# A nanobody against a Pseudomonas DUF1993 domain-containing protein

Target, the DUF1993 domain-containing protein: MSVYSVTIPCFAQMLRSLSSLLSKGETCARERGYDSQILLEARLAPDMHNLARQVQYACTQAQEAVQRLTQQPLQSLAPPENLAAAKALIERTLAVLASVDRAQVDEGAERQIAIALPNGITFDMTGSEYAVNWVTPQFYFHLVTAYNILRHNGVPLGKADYVQHMFAYQRQ

Starting nanobody, numbered sequentially along the chain: QVQLVESGGGLVQAGGSLRLSCAASGSLSSLNVMGWYRQAPGKQRELVAAITSSGFTLYADSVKGRFTLSRDNAKNTVYLQMNSLKPEDTAVYYCNVLDDRHYWGQGTQVTVSS

A model of the two together, with the target as the first chain:
Amino acid sequence: MSVYSVTIPCFAQMLRSLSSLLSKGETCARERGYDSQILLEARLAPDMHNLARQVQYACTQAQEAVQRLTQQPLQSLAPPENLAAAKALIERTLAVLASVDRAQVDEGAERQIAIALPNGITFDMTGSEYAVNWVTPQFYFHLVTAYNILRHNGVPLGKADYVQHMFAYQRQ
Amino acid sequence: QVQLVESGGGLVQAGGSLRLSCAASGSLSSLNVMGWYRQAPGKQRELVAAITSSGFTLYADSVKGRFTLSRDNAKNTVYLQMNSLKPEDTAVYYCNVLDDRHYWGQGTQVTVSS
């Protein structure tokens, strides 16, 4: 399985789902008469990141996959200030995902990647190891957490909303 | 599937302009990304420009300020206005859509003579 096939289209697919989940959150807040900022600031635990940060980090992982696998400089992202900005960040991330093709990404499969954490720890891995063992778990962690924050706060979501792309495979 | 029909390529003198268009047909998600890549002889295919459904654009540094990408969502069509063309812009230009995967057009030749 190519590094491209388990990153770019997969992340694009799930970011589309995330955008839809955020839109349902906006609708929910409007219908129940509260400020949607409450959802953006919501968190599952006092020491866990809020929804704004979960969206920021999901987009960061997707963009860094492009940057690391194709030897581009990393770019930091700011947390979105509101749900409209969160959806705009998702769209910009989709453009970044669209900016590379299969050949460019797969050339990174055997390349050495260093992941330097702010606390001074550095992980060294190939592009293939990075795709499977780092960026994929990190991206989905933030995606699922964003879903759960919204669901926990009463947004009417189910598993079908999270994996709405599966209807493309429905038996006719 | 998605089919892409490109038009507008050709031969132009340096400093001139061309407008490329690409119409997509078939089933596309509402949050797709359309754009253009190019490939010069002996080089890798590279991004020229991409545009999201909401109109956010991303340009390669080499074309920024000279090329403008726009999109008509009702027609699933993108337009690349290429101004101040240089011989280095000579390439086959490919329309592209990122949806469930990358879909590619057959390509249109752009040749810029000095």
């Amino acid at each position: 399985m190519s590094v491209y096939s388990v990153t770019i289209p997969c992340f694009a697919q799930m970011l589309r789902s995330l955008s839809s989940l955020l839109s349902k959150g906006e609708t929910c807040a409007r219908e129940r008469g509260y400020d949607s900022q409450i959802l953006l600031e919501a968190r599952l635990a006092p020491d866990m990141h809020n929804l704004a940060r979960q969206v920021q980090y999901a987009c960061t992982q997707a963009q860094e996959a492009v940057q690391r696998l194709t030897q581009q400089p990393l770019q930091s992202l700011a947390p979105p200030e509101n749900l409209a900005a969160a959806k705009a960040l998702i769209e910009r991330t989709l453009a970044v995902l669209a900016s590379v093709d299969r050949a460019q990404v797969d050339e990174g499969a055997e390349r050495q990647i260093a992941i330097a954490l702010p606390n001074g720890i550095t992980f060294d891995m190939t592009g293939s190891e990075y795709a499977v063992n780092w960026v994929t778990p990190q991206f989905y962690f933030h995606l699922v957490t964003a879903y759960n924050i919204l669901r926990h706060n009463g947004v009417p979501l189910g598993k079908a909303d999270y994996v709405q792309h599966m209807f493309a495979y429905q038996r006719q | 599937q998605v089919q892409l029909v490109e038009s507008g390529g050709g031969l132009v003198q340096a400093g001139g302009s061309l407008r490329l268009s690409c119409a997509a047909s078939g089933s596309l998600s509402s949050l797709n990304v359309m754009g253009w890549y190019r490939q010069a002889p002996g080089k890798q295919r590279e991004l020229v420009a991409a545009i999201t459904s909401s109109g956010f654009t991303l340009y390669a540094d080499s074309v920024k300020g000279r090329f403008t990408l726009s999109r008509d969502n009702a027609k699933n069509t993108v337009y690349l206005q290429m101004n101040s063309l240089k011989p280095e812009d000579t390439a086959v230009y490919y329309c592209n859509v990122l949806d469930d995967r990358h879909y590619w057009g057959q390509g249109t030749q752009v040749t810029v003579s000095s």

All structures and binding effects described here are computed predictions, not measurements.

## 1. Positions 29, 32 and 52

With threonine in place of Ser29, arginine in place of Asn32 and valine in place of Thr52, the nanobody is predicted to bind far worse. In the starting design, which remains the reference, Ser29 hydrogen-bonds to target Arg16 and Thr52 to target Glu91. Valine mimics threonine's shape without its hydroxyl, a possible cause, but the variant cannot be placed reliably.

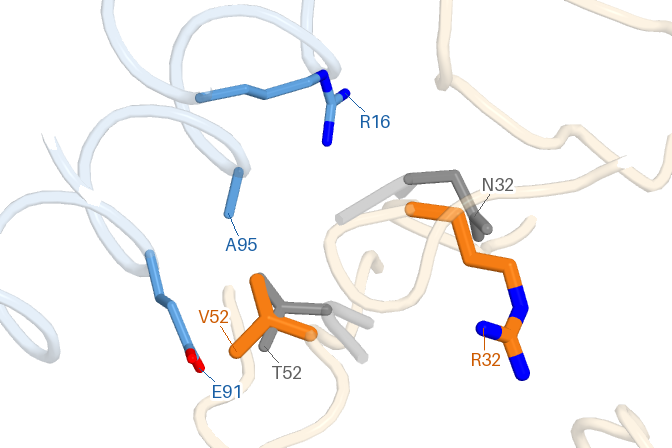
Valine for Thr52 and arginine for Asn32 (old side chains gray, new orange), with target Arg16, Glu91 and Ala95 (blue). Each close-up shows one of several predicted models, with close polar atoms joined by dashes; a bond that most other predictions lack is treated as absent in the text.

## 2. Positions 29 and 53

Phenylalanine in place of Ser29 and valine in place of Ser53 are expected to reduce affinity greatly. Ser29's hydroxyl, a partner for target Arg16, is removed, while Ser53 only grazes target Glu91. Without a dependable model of the complex, the cause stays open.

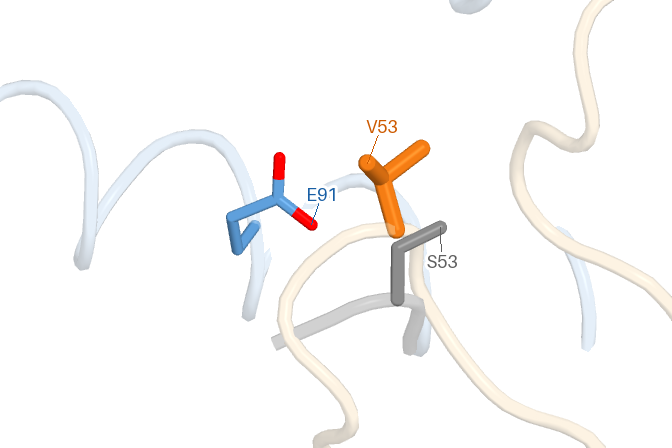
Valine for Ser53, beside target Glu91.

## 3. Positions 29, 52 and 56

Tyrosine in place of Ser29, lysine in place of Thr52 and glutamine in place of Phe56 send computed binding sharply down. No trustworthy pose emerges. Lysine could complement target Glu91 in charge but may be too long, and glutamine lacks the ring that rests on target Arg92 and Ala95.

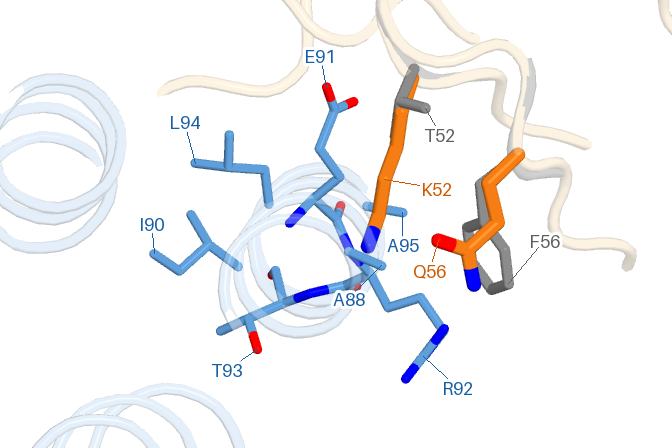
Lysine for Thr52 and glutamine for Phe56, overlaid on the reference pose near target Glu91, Arg92 and Ala95.

## 4. Positions 29, 57 and 98

Phenylalanine in place of both Ser29 and Leu98, with valine in place of Thr57, is predicted to be beneficial. Phe98 keeps leucine's contacts with target Leu97 and Ala98 and also reaches Ile8 and Ala12, plausibly burying more nonpolar surface. Phe29 trades a hydrogen bond for packing against target Arg16, and position 57 makes no lasting contact.

The gain belongs to the edits jointly, and comes although binder Asp99 loses its salt bridge to target Arg16. This design becomes the reference.

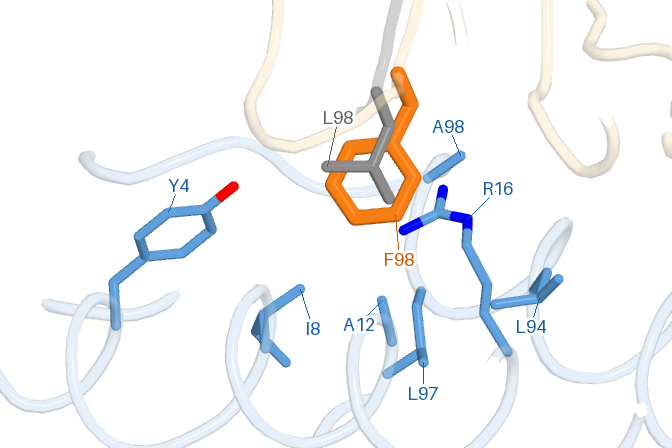
Phenylalanine for Leu98, among target Ile8, Ala12, Leu97 and Ala98.

## 5. Positions 31, 33 and 52

Glutamate in place of Leu31, tryptophan in place of Val33 and arginine in place of Thr52 are predicted to be very damaging. The variant's placement is uncertain. In the reference these residues sit against the target helix bearing Glu91 and Leu94, so glutamate may repel Glu91 while the larger side chains crowd the helix.

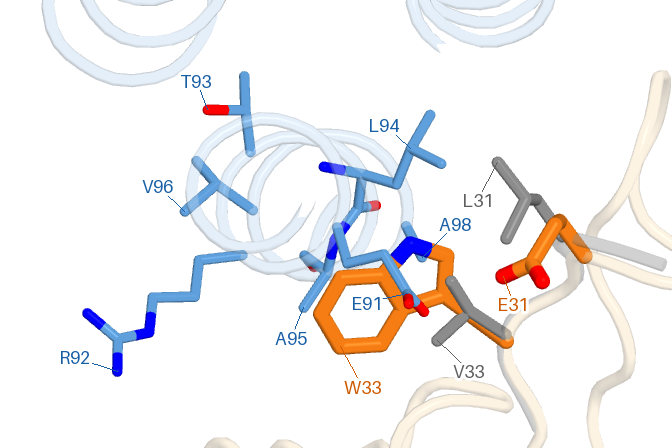
Tryptophan for Val33 and glutamate for Leu31, overlaid on the reference pose near target Glu91, Leu94 and Ala95.

## 6. Positions 31 and 33

With proline in place of Leu31 and isoleucine in place of Val33, computed binding goes down steeply. Ile33 touches the same residues as valine. Pro31 still packs but loses the backbone hydrogen bond to target Arg16, perhaps because its ring constrains the loop. In the binder's framework, Tyr37 loses bonds to the target backbone and Arg45 its salt bridge to target Asp101, suggesting a wider shift.

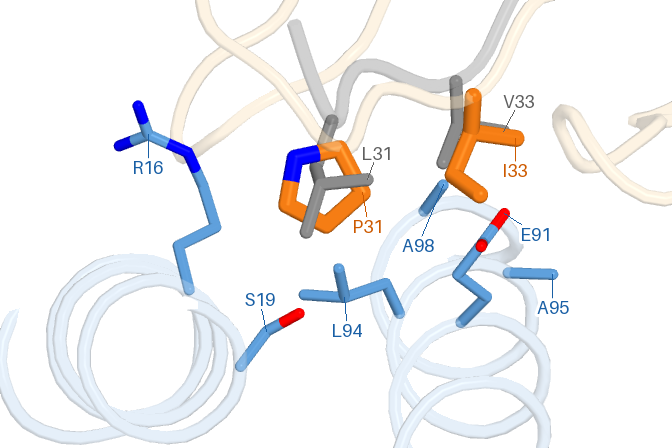
Proline for Leu31 and isoleucine for Val33, facing target Arg16, Leu94 and Ala95.

## 7. Positions 31, 98 and 100

Arginine in place of Leu31, valine in place of Phe98 and glutamine in place of Asp100 are predicted to be strongly deleterious. No reliable complex results. Asp100 is peripheral, so likelier causes are a positive charge beside target Arg16 and the loss of Phe98's broad nonpolar contact.

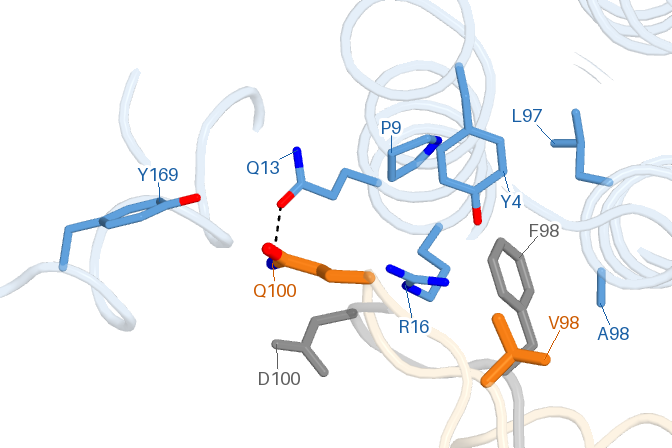
Valine for Phe98 and glutamine for Asp100, with target Pro9, Arg16, Leu97 and Ala98.

## 8. Positions 98 and 102

A variant with leucine in place of Phe98 and tyrosine in place of His102 is predicted to bind much worse. Its pose is unresolved. Since Leu98 fits the starting interface, suspicion also falls on tyrosine, which may not reproduce histidine's hydrogen bond to the backbone of target Val100.

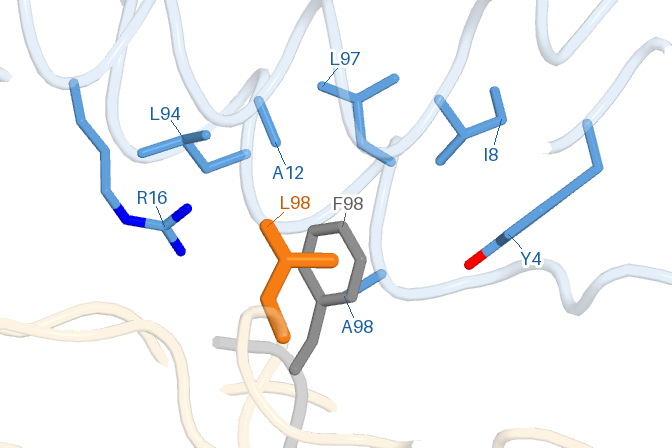
Leucine for Phe98, among target Ile8, Ala12, Leu97 and Ala98.

## 9. Positions 52 and 56

Asparagine in place of Thr52 and methionine in place of Phe56 are expected to reduce affinity severely. Modelling gives no convincing pose. One position stays polar and the other nonpolar, so shape may matter: branched threonine fits against target Glu91, and the flat ring against target Arg92 and Ala95.

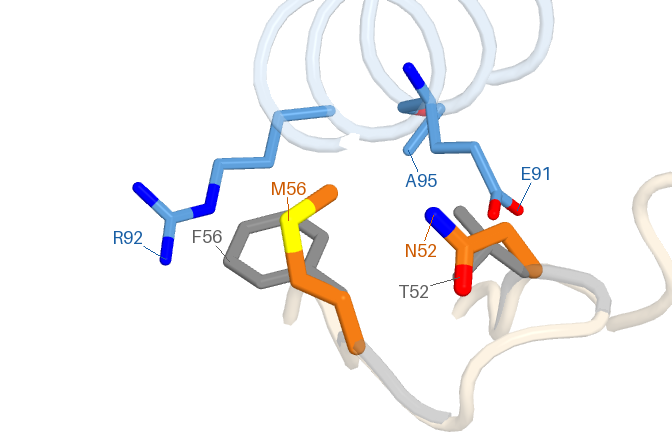
Methionine for Phe56 and asparagine for Thr52, overlaid on the reference pose near target Glu91, Arg92 and Ala95.

## 10. Positions 29 and 53

Valine in place of both Phe29 and Ser53 is expected to enhance affinity. Val29 still leans on target Arg16, so that contact needs no ring, and the backbone of Val53 gains a hydrogen bond to target Glu91. Valine may steady the loop, although its presence in trial 2 suggests that any benefit depends on context. Both edits enter the reference.

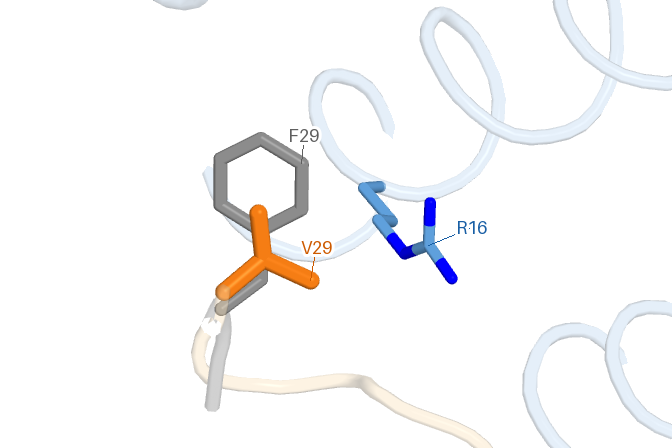
Valine for Phe29, beside target Arg16.

## 11. Positions 53, 98 and 102

With arginine in place of Val53, leucine in place of Phe98 and glutamine in place of His102, computed binding goes down. Arg53 loses the bond to target Glu91, Leu98 misses target Ile8, and binder residues 29, 31 and 98 release target Arg16. New hydrogen bonds from Gln102 and a restored Asp99 salt bridge apparently cannot compensate.

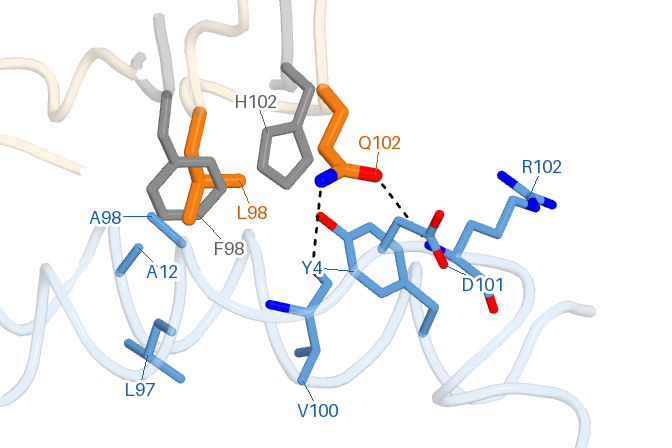
Leucine for Phe98 and glutamine for His102, with target Tyr4, Leu97 and Val100.

## 12. Positions 31 and 53

Glycine in place of Leu31 and alanine in place of Val53 are predicted to be highly damaging. Glycine keeps the backbone bond to target Arg16 but has no side chain to cover target Glu91 and Leu94, and may loosen the loop. Binder residues 53 and 98 also lose their backbone bonds to the target.

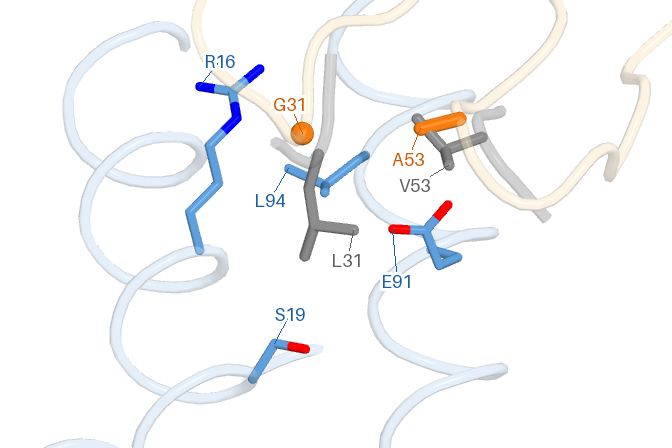
Glycine for Leu31 and alanine for Val53, near target Arg16, Glu91 and Leu94.

## 13. Positions 31, 99 and 100

Given arginine in place of Leu31, alanine in place of Asp99 and glutamate in place of Asp100, the binder is predicted to bind far worse. Arg31 finds no stable partner, Ala99 loses the backbone bond to target Arg16, and Val29 leaves that arginine too. Adding positive charge and removing negative charge beside it probably both hurt.

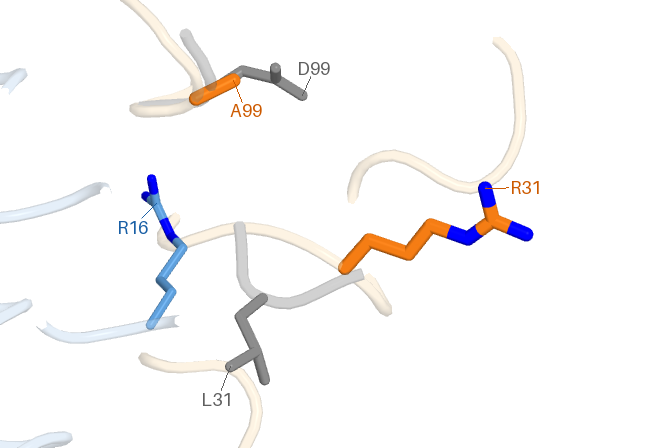
Arginine for Leu31 and alanine for Asp99 near target Arg16, with the old binder overlaid on the new pose.

## 14. Positions 31 and 52

Alanine in place of Leu31 and serine in place of Thr52 are predicted to be deleterious. Serine retains a hydroxyl and threonine's contacts with target Glu91. Alanine holds target Arg16 but falls short of Glu91 and Leu94, which may explain the decline, together with the loss of binder Val53's backbone bond.

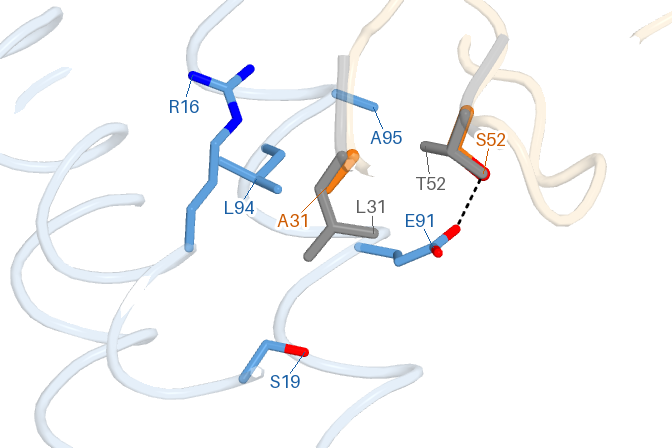
Alanine for Leu31 and serine for Thr52, with target Arg16, Glu91 and Leu94.

## 15. Positions 54 and 98

Alanine in place of Ser54 and valine in place of Phe98 drive computed binding far down. Ala54 keeps its backbone bond to target Glu91 but lacks the hydroxyl's bond. Val98 reaches target Ala98 but no longer Ile8, Ala12 or Leu97, probably leaving that nonpolar patch underfilled.

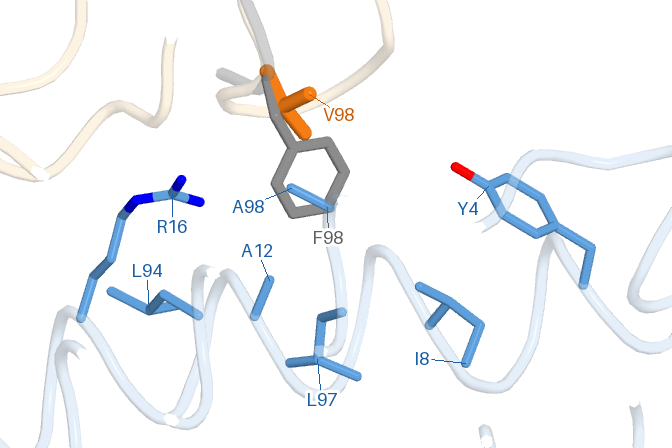
Valine for Phe98, with target Ile8, Ala12, Leu97 and Ala98.

## 16. Positions 54 and 56

Tyrosine in place of both Ser54 and Phe56 is expected to reduce affinity. Tyr56 preserves the ring's contacts with target Arg92 and Ala95. Tyr54 lies against target Glu91 without serine's side-chain hydrogen bond, presumably because its hydroxyl sits too far out.

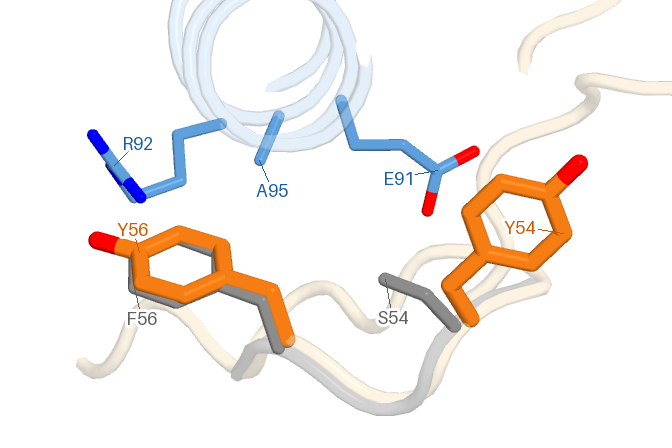
Tyrosines for Ser54 and Phe56, beside target Glu91, Arg92 and Ala95.

## 17. Positions 56, 58 and 100

Tyrosine in place of Phe56, threonine in place of Leu58 and serine in place of Asp100 are predicted to be severely damaging. Tyr56 again keeps the ring's contacts, but the shorter Thr58 scarcely reaches target Ala95, and binder Tyr37 loses bonds to the backbone of target Ser99 and Val100. These losses seem to outweigh Ser100's new contacts with target Pro9 and Gln13.

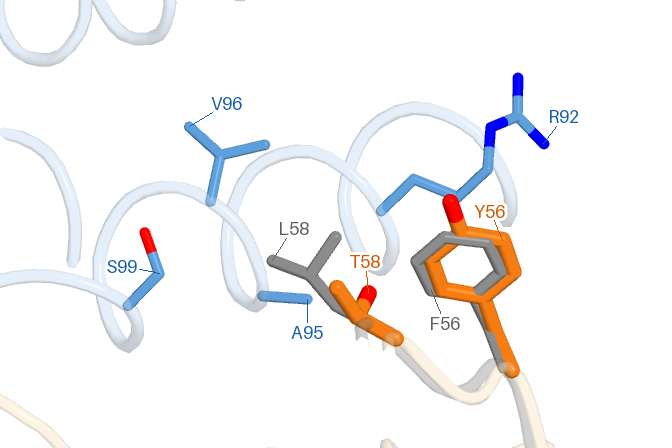
Tyrosine for Phe56 and threonine for Leu58, facing target Arg92, Ala95 and Val96.

## What the target wants

The best design is that of trial 10, predicted to bind far better than the start. It carries valine in place of Ser29, Ser53 and Thr57, and phenylalanine in place of Leu98.

Final nanobody: QVQLVESGGGLVQAGGSLRLSCAASGSLVSLNVMGWYRQAPGKQRELVAAITVSGFVLYADSVKGRFTLSRDNAKNTVYLQMNSLKPEDTAVYYCNVFDDRHYWGQGTQVTVSS

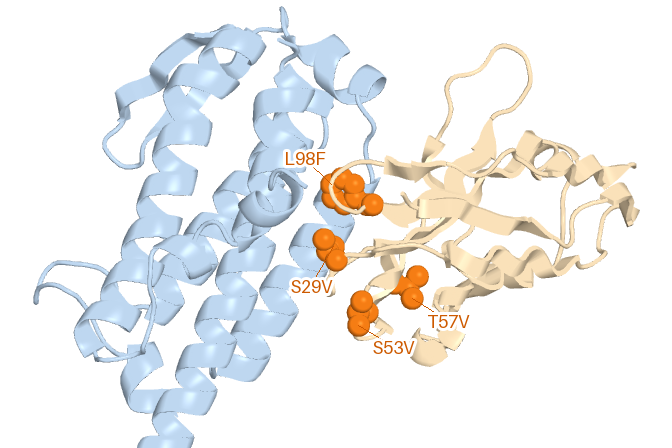
The final complex, with the target pale blue, the binder pale orange and side chains that differ from the start as orange spheres.

The predictions favor nonpolar cover for the target's helices: a large aromatic at binder position 98 over target Ile8, Ala12, Leu97 and Ala98, and leucine at 31 spanning target Arg16, Glu91 and Leu94. Binder Val33, Phe56 and Leu58 surround target Ala95, and a compact valine suffices at 29.

They also favor keeping the hydrogen bonds around this core. Target Arg16 engages the binder backbone at 31, 98 and 99, while a salt bridge to it appears dispensable. Target Glu91 takes small hydroxyl side chains at 52 and 54 and the backbone at 53 and 54. Binder Tyr37 and His102 hold the target backbone around Val100.

The predictions disfavor charge, proline or very small residues at 31, smaller side chains at 58 and 98, bulk at 33, 52 and 54, and loss of the ring at 56. Because every trial combines edits, each of these preferences is an inference.